# An antibody Fv against the helical face of a MazG-like domain

The surface covered by this antibody was mostly helical. One long helix set small and branched hydrophobic side chains among glutamates, a histidine and an arginine, and another supplied tryptophan, glutamine and lysine. The target was an NTP pyrophosphohydrolase MazG-like domain-containing protein, possibly just one domain of it.

Target sequence: MNLEELKEKQMAQMKKKDCLPKDQIEVVLHLVEEVGEVAEAIRENQSKEDFENEVADVLWQLNKLAWIRGINLEEVFLRKLKKNEER

Starting Fv: VH: QVQLVQSGAEVKKPGASVKVSCKASGYTFTDFSISWVRQAPGQGIEWMGWIIPIIDLTNYAQKVQGRVTMTTDRSTSTAYMDLRSLRSDDTAVYYCARLGFSFGPKATRDRYKAVWGQGTTVTVSS VL: DVVMTQSPLSLPVTLGQPASISCRSSQSLLDSNGKNYLNWFQQRPGQSPRRLIYKGSNRDSGVPDRFSGSGSGTDFTLKISRVEAEDVGFYYCMQDLHLSFTFGGGTKVEIK

All structures and outcomes here reflect a computer model's picture of the interface, and none was measured. Numbering runs sequentially along each chain. Binder residues carry VH or VL, and unprefixed residues belong to the target. Each variant was built on, and compared with, the current lead, initially the starting Fv, which the model could not place reliably.

## CDR-L1, CDR-L3 and CDR-H3

The first variant, VL K35H, Y37N and D96Y, was predicted to destabilize the complex. It altered charges and aromatic rings together, but without a dependable pose no lost contact could be identified.

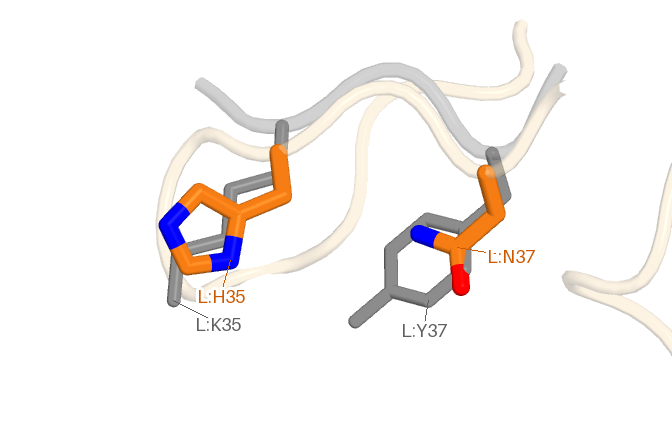
VL K35H and Y37N, with the old binder overlaid on the new pose, follow the close-up colours of gray for old side chains, orange for new and blue for target residues, though none of the last is near enough to appear. Here and below, any dashes link polar atoms that lie close in one sampled model; the discussion ignores those that don't recur across predictions.

VL S32N, in CDR-L1, left predicted stability about unchanged. A longer polar side chain alone did not settle the binder's position, and the mutation was set aside.

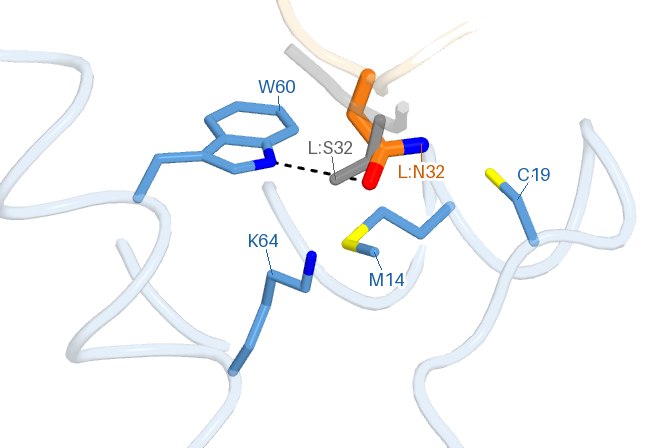
VL S32N is shown with target M14, C19, W60 and K64.

Pairing VH F101P with VH A107S in CDR-H3 was predicted to destabilize the complex. Proline removes the ring and restricts the backbone, though the uncertain placement left the cause open.

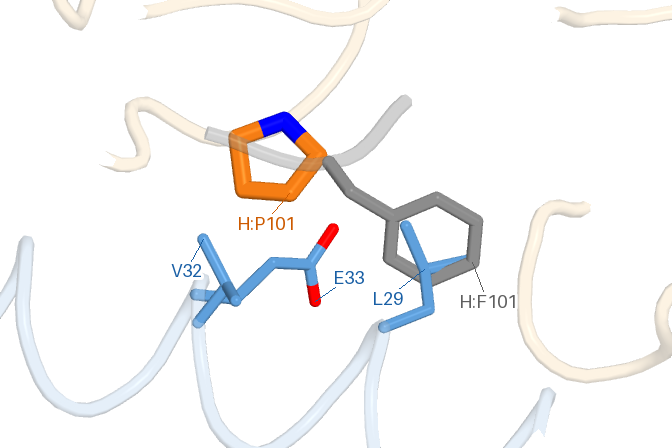
VH F101P is shown with target L29, V32 and E33, the old binder overlaid on the new pose.

VH S102Y with VH R111E made no appreciable difference to the prediction. Adding a ring and reversing a charge in CDR-H3 left the pose unresolved, and neither mutation was kept.

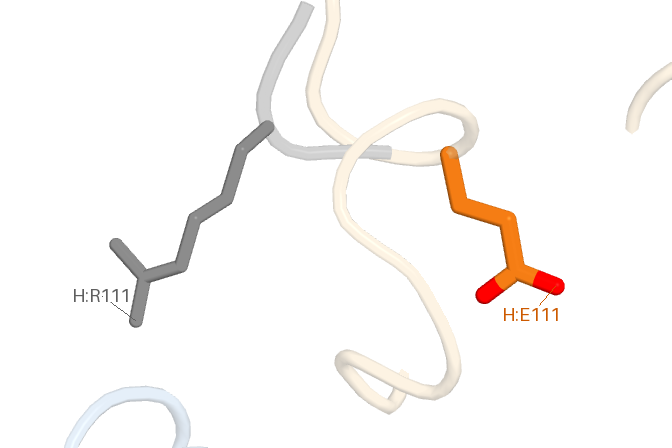
VH R111E is shown with the old binder overlaid on the new pose and no target residue in range.

For VL L99H, in CDR-L3, the model predicted a less stable complex. A hydrophobic side chain had become a polar ring, but no trustworthy contacts explained the loss.

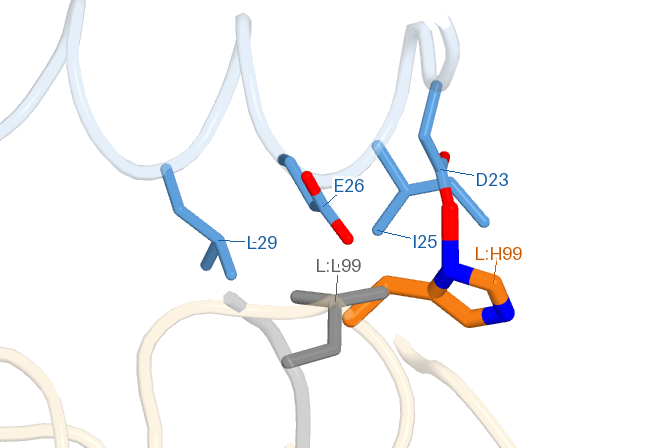
VL L99H is shown with target D23, I25, E26 and L29.

VH F101L with VL L30R was also predicted to be destabilizing. One mutation shrank a hydrophobic side chain and the other introduced a charge, and the pose remained too doubtful to separate their effects.

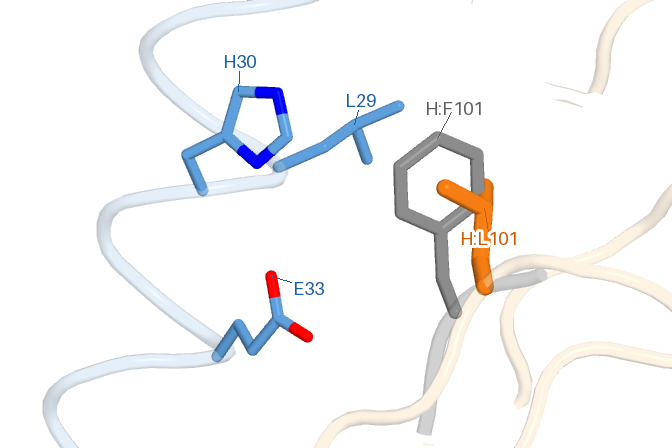
VH F101L is shown with target L29, H30 and E33.

Combining VH F101L with VL N33S and VL H98A lowered predicted stability. All three trimmed side chains, perhaps removing useful surface, although placement was still uncertain.

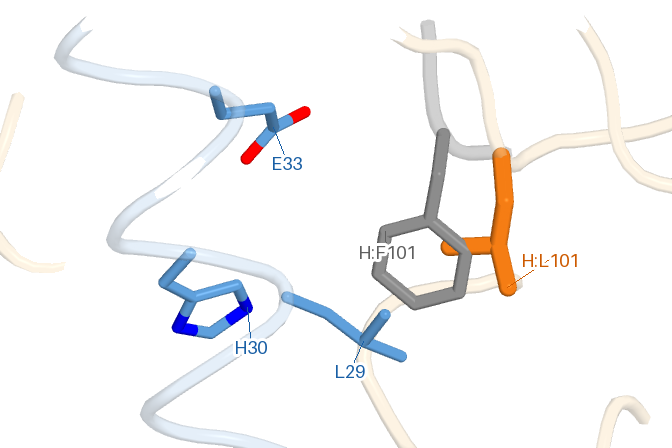
VH F101L appears beside target L29, H30 and E33.

VH R111A with VL L99H was predicted to destabilize the complex. No reliable pose emerged, but the histidine had already been unfavorable alone. The starting Fv remained the current lead.

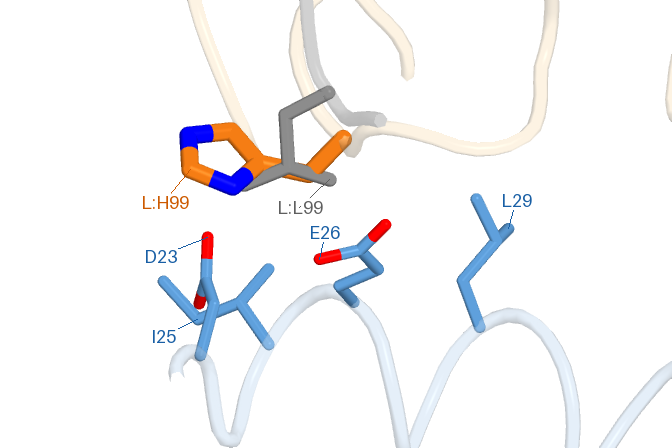
VL L99H appears beside target D23, I25, E26 and L29.

VH Y112R with VL S32N was predicted to stabilize the complex, and this variant became the current lead. The binder now had a defined pose, with VL N32 hydrogen-bonded to target E34 and Q61. VH R112, in CDR-H3, made no lasting target contact. Since VL S32N alone had been neutral, the arginine apparently helped indirectly, perhaps through loop shape or attraction to the acidic surface.

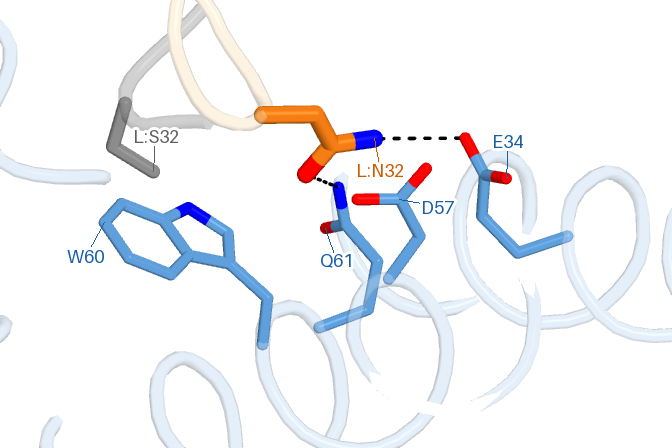
VL S32N is shown with target E34, D57, W60 and Q61, the old binder overlaid on the new pose.

## The polar surface around H30, Q61 and K64

VH I55L with VL D31Q raised predicted stability, and both were carried forward. VL D31 had hydrogen-bonded to target Q61 and formed a salt bridge with K64, whereas the glutamine only grazed these residues and H30. In CDR-H2, VH L55 brushed L29, where isoleucine had made no consistent contact.

The pose also shifted. VL K35 gained a salt bridge with E37, and VL N33 left W60 to take over the hydrogen bond to E34 from VL N32. VH S102 lost a backbone hydrogen bond to E33, and VH R109 approached the like charge of R43. The benefit may have come from the rearrangement as a whole.

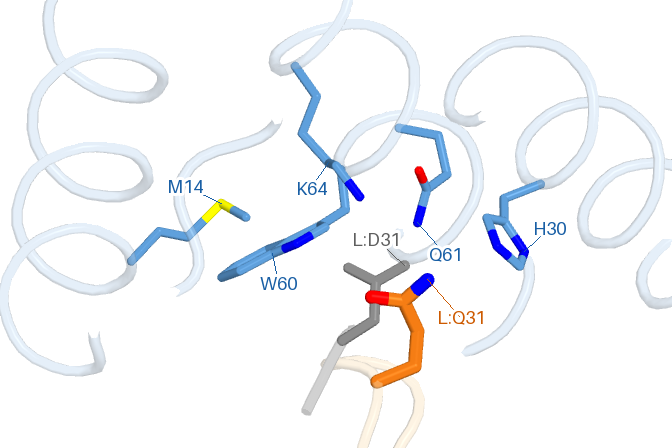
VL D31Q is shown with target M14, H30, W60, Q61 and K64.

VL Y37F was predicted to destabilize the complex and was dropped. The tyrosine had rested against target H30 and E33 and hydrogen-bonded to E33, while phenylalanine kept only the H30 contact. VL K55 lost its salt bridge with E33 too, although VL K35 gained one with E34. The hydroxyl therefore seemed to organize the pairing around E33.

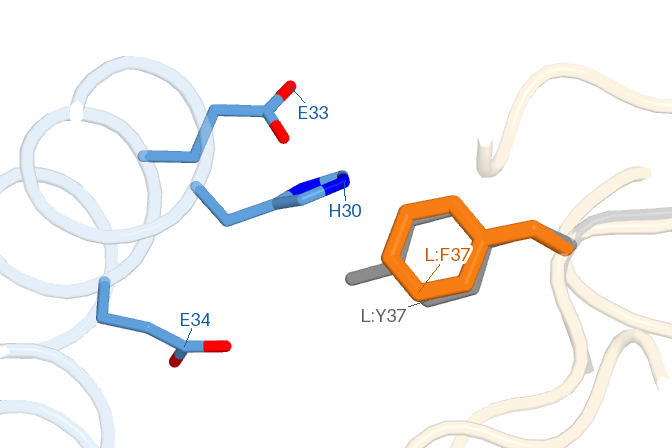
VL Y37F is shown with target H30, E33 and E34.

Together, VH K113Q, VL Q31Y and VL F101Y were predicted to stabilize the complex, giving a new current lead. Where glutamine had made glancing contacts, VL Y31 lay against target H30 and Q61 and hydrogen-bonded to Q61 and K64. Tyrosine offers both a broad ring and a polar tip, which suits such a patch. The other positions had no persistent target contact before or after, so VL Y31 was the likeliest contributor, though it was not tested alone.

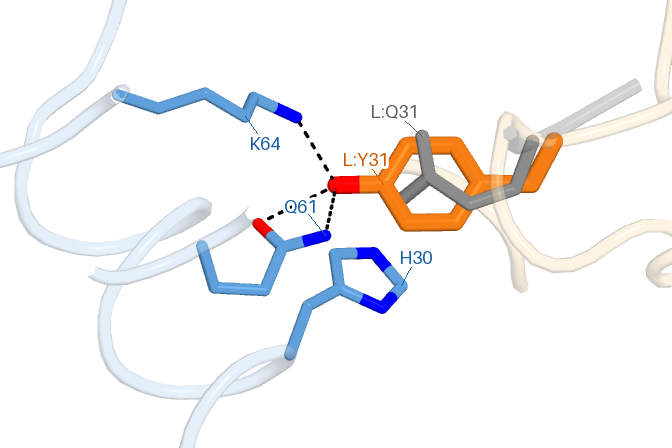
VL Q31Y is shown with target H30, Q61 and K64.

## CDR-H3 along the helix from L29 to E44

VH F101Y, P105I and D110R reduced predicted stability and were discarded. VH Y101 still packed against target L29, VH I105 retained the backbone hydrogen bond to R43, and VH position 110 still lacked a regular partner. VH R109 and VH R112 even gained salt bridges with E40 and E37, respectively, so the contacts did not explain the outcome.

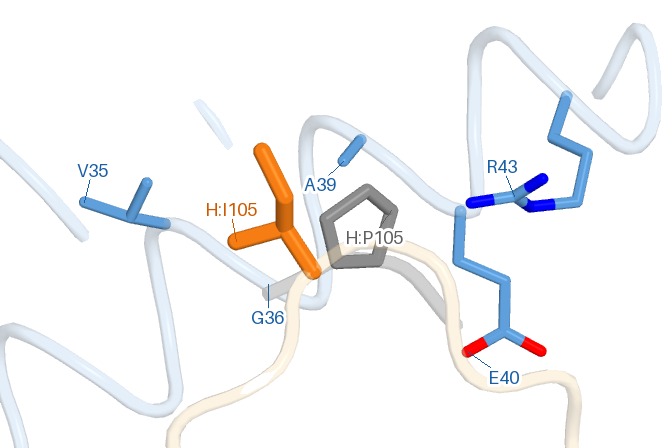
VH P105I is shown with target V35, G36, A39, E40 and R43.

VH F101Y with VL K35H was predicted to destabilize the complex severely, and the current lead stood. The ring again stayed against target L29, but the salt bridge from VL K35 to E37 dwindled to a faint contact. Histidine is shorter than lysine and mostly uncharged, a plausible cause, although the added hydroxyl at VH position 101 may also have contributed.

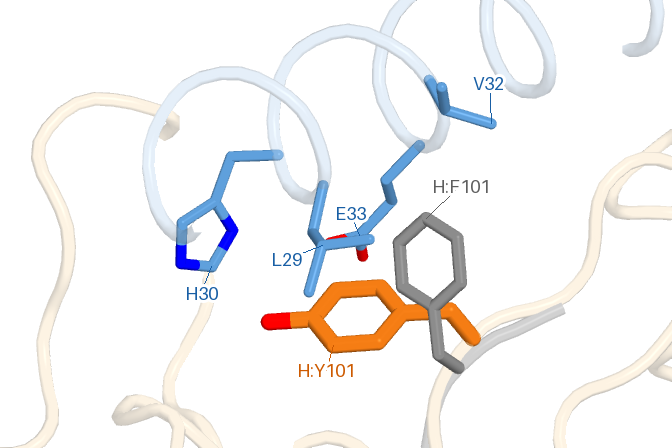
VH F101Y is shown with target L29, H30, V32 and E33.

The prediction for VH S102Y with VH F103N was a more stable complex, and both were retained. Serine had only skimmed target V32, whereas VH Y102 covered L29 and V32. VH position 103 gave up its packing on V32, the asparagine touching V32 and E33 lightly. VH F101 extended its contacts to H30 and E33, and VH L57 reached L29. Moving the ring along the loop appeared to fit this hydrophobic patch better. VH S102Y had been part of a neutral variant earlier, so its value probably depended on context.

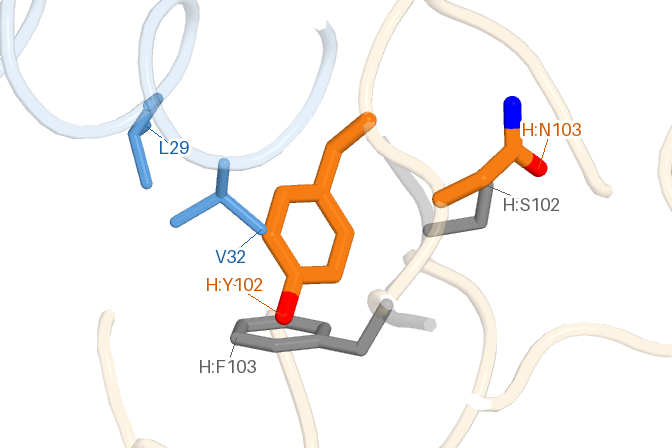
VH S102Y and F103N are shown with target L29 and V32.

VH G104S was predicted to be strongly destabilizing and was rejected. Glycine had made only slight contact with target V32, yet with serine the model could no longer place the binder reliably. The loop may have needed a backbone conformation or close approach that glycine permits.

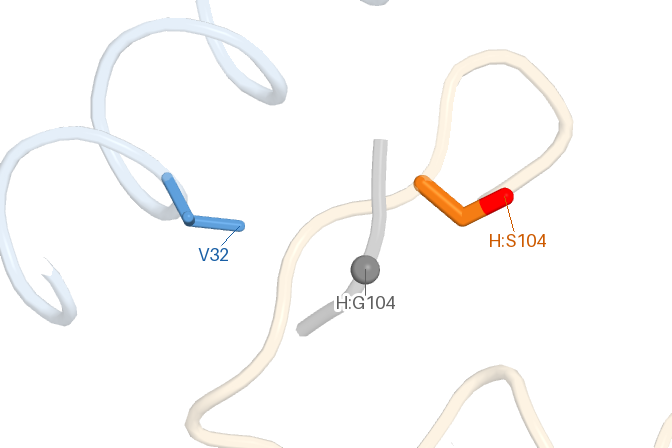
VH G104S is shown with target V32, the variant overlaid on the earlier design's pose.

VH K106F was predicted to stabilize the complex and was kept. Lysine had lacked a stable target contact, and phenylalanine merely grazed A39. Nearby, however, VH T108 settled against R43, and VH R109 packed against E40 and formed a salt bridge with E44. VH R111 lost its bridges to E37 and E40, and VH L57 left L29. The gain probably reflected a reseated loop more than the ring's own contact.

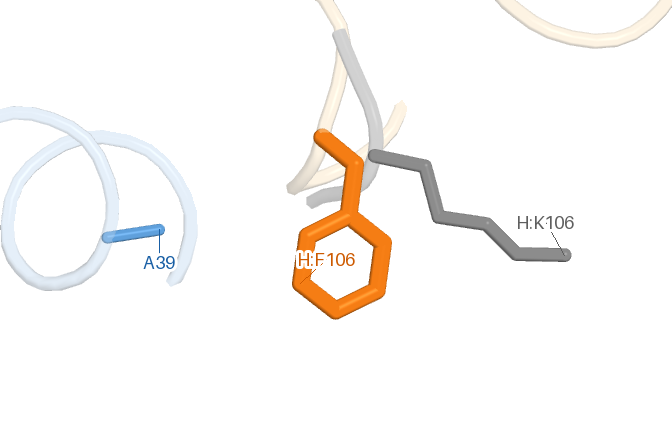
VH K106F is shown with target A39.

## The assembled interface

That variant was the best overall, with a confidently modelled interface and far greater predicted stability than the start. It carried VH I55L, S102Y, F103N, K106F, Y112R and K113Q, and VL D31Y, S32N and F101Y.

Final Fv: VH: QVQLVQSGAEVKKPGASVKVSCKASGYTFTDFSISWVRQAPGQGIEWMGWIIPILDLTNYAQKVQGRVTMTTDRSTSTAYMDLRSLRSDDTAVYYCARLGFYNGPFATRDRRQAVWGQGTTVTVSS VL: DVVMTQSPLSLPVTLGQPASISCRSSQSLLYNNGKNYLNWFQQRPGQSPRRLIYKGSNRDSGVPDRFSGSGSGTDFTLKISRVEAEDVGFYYCMQDLHLSYTFGGGTKVEIK

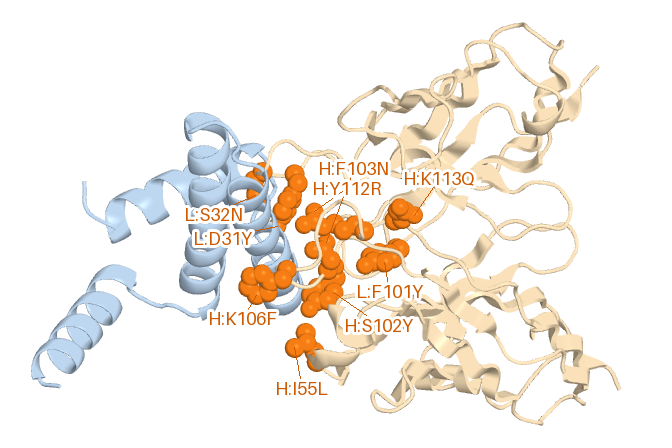
The whole final complex shows the target in pale blue, the binder in pale orange and side chains differing from the start as orange spheres.

The predictions favored hydrophobic cover for target L29 and V32: aromatic rings at VH F101 and Y102, with VH W50 and I52 also against L29. VL L99 covered I25 and E26, and VL H98 hydrogen-bonded to E26. The glutamates were best matched by long cationic side chains, with VL K55 at E33, VL K35 and VH R112 at E37, and VH R109 at E37 and E44. The polar surface suited tyrosines that both packed and hydrogen-bonded, VL Y37 at H30 and E33 and VL Y31 at H30, Q61 and K64, alongside VL N32 at W60 and K64 and VL N33 at E34.

The predictions argued most directly against removing the hydroxyl of VL Y37, replacing VH G104 with serine, or putting histidine at VL position 99. Replacing VH F101 or VL K35 also looked risky, though those mutations were only tried in combinations.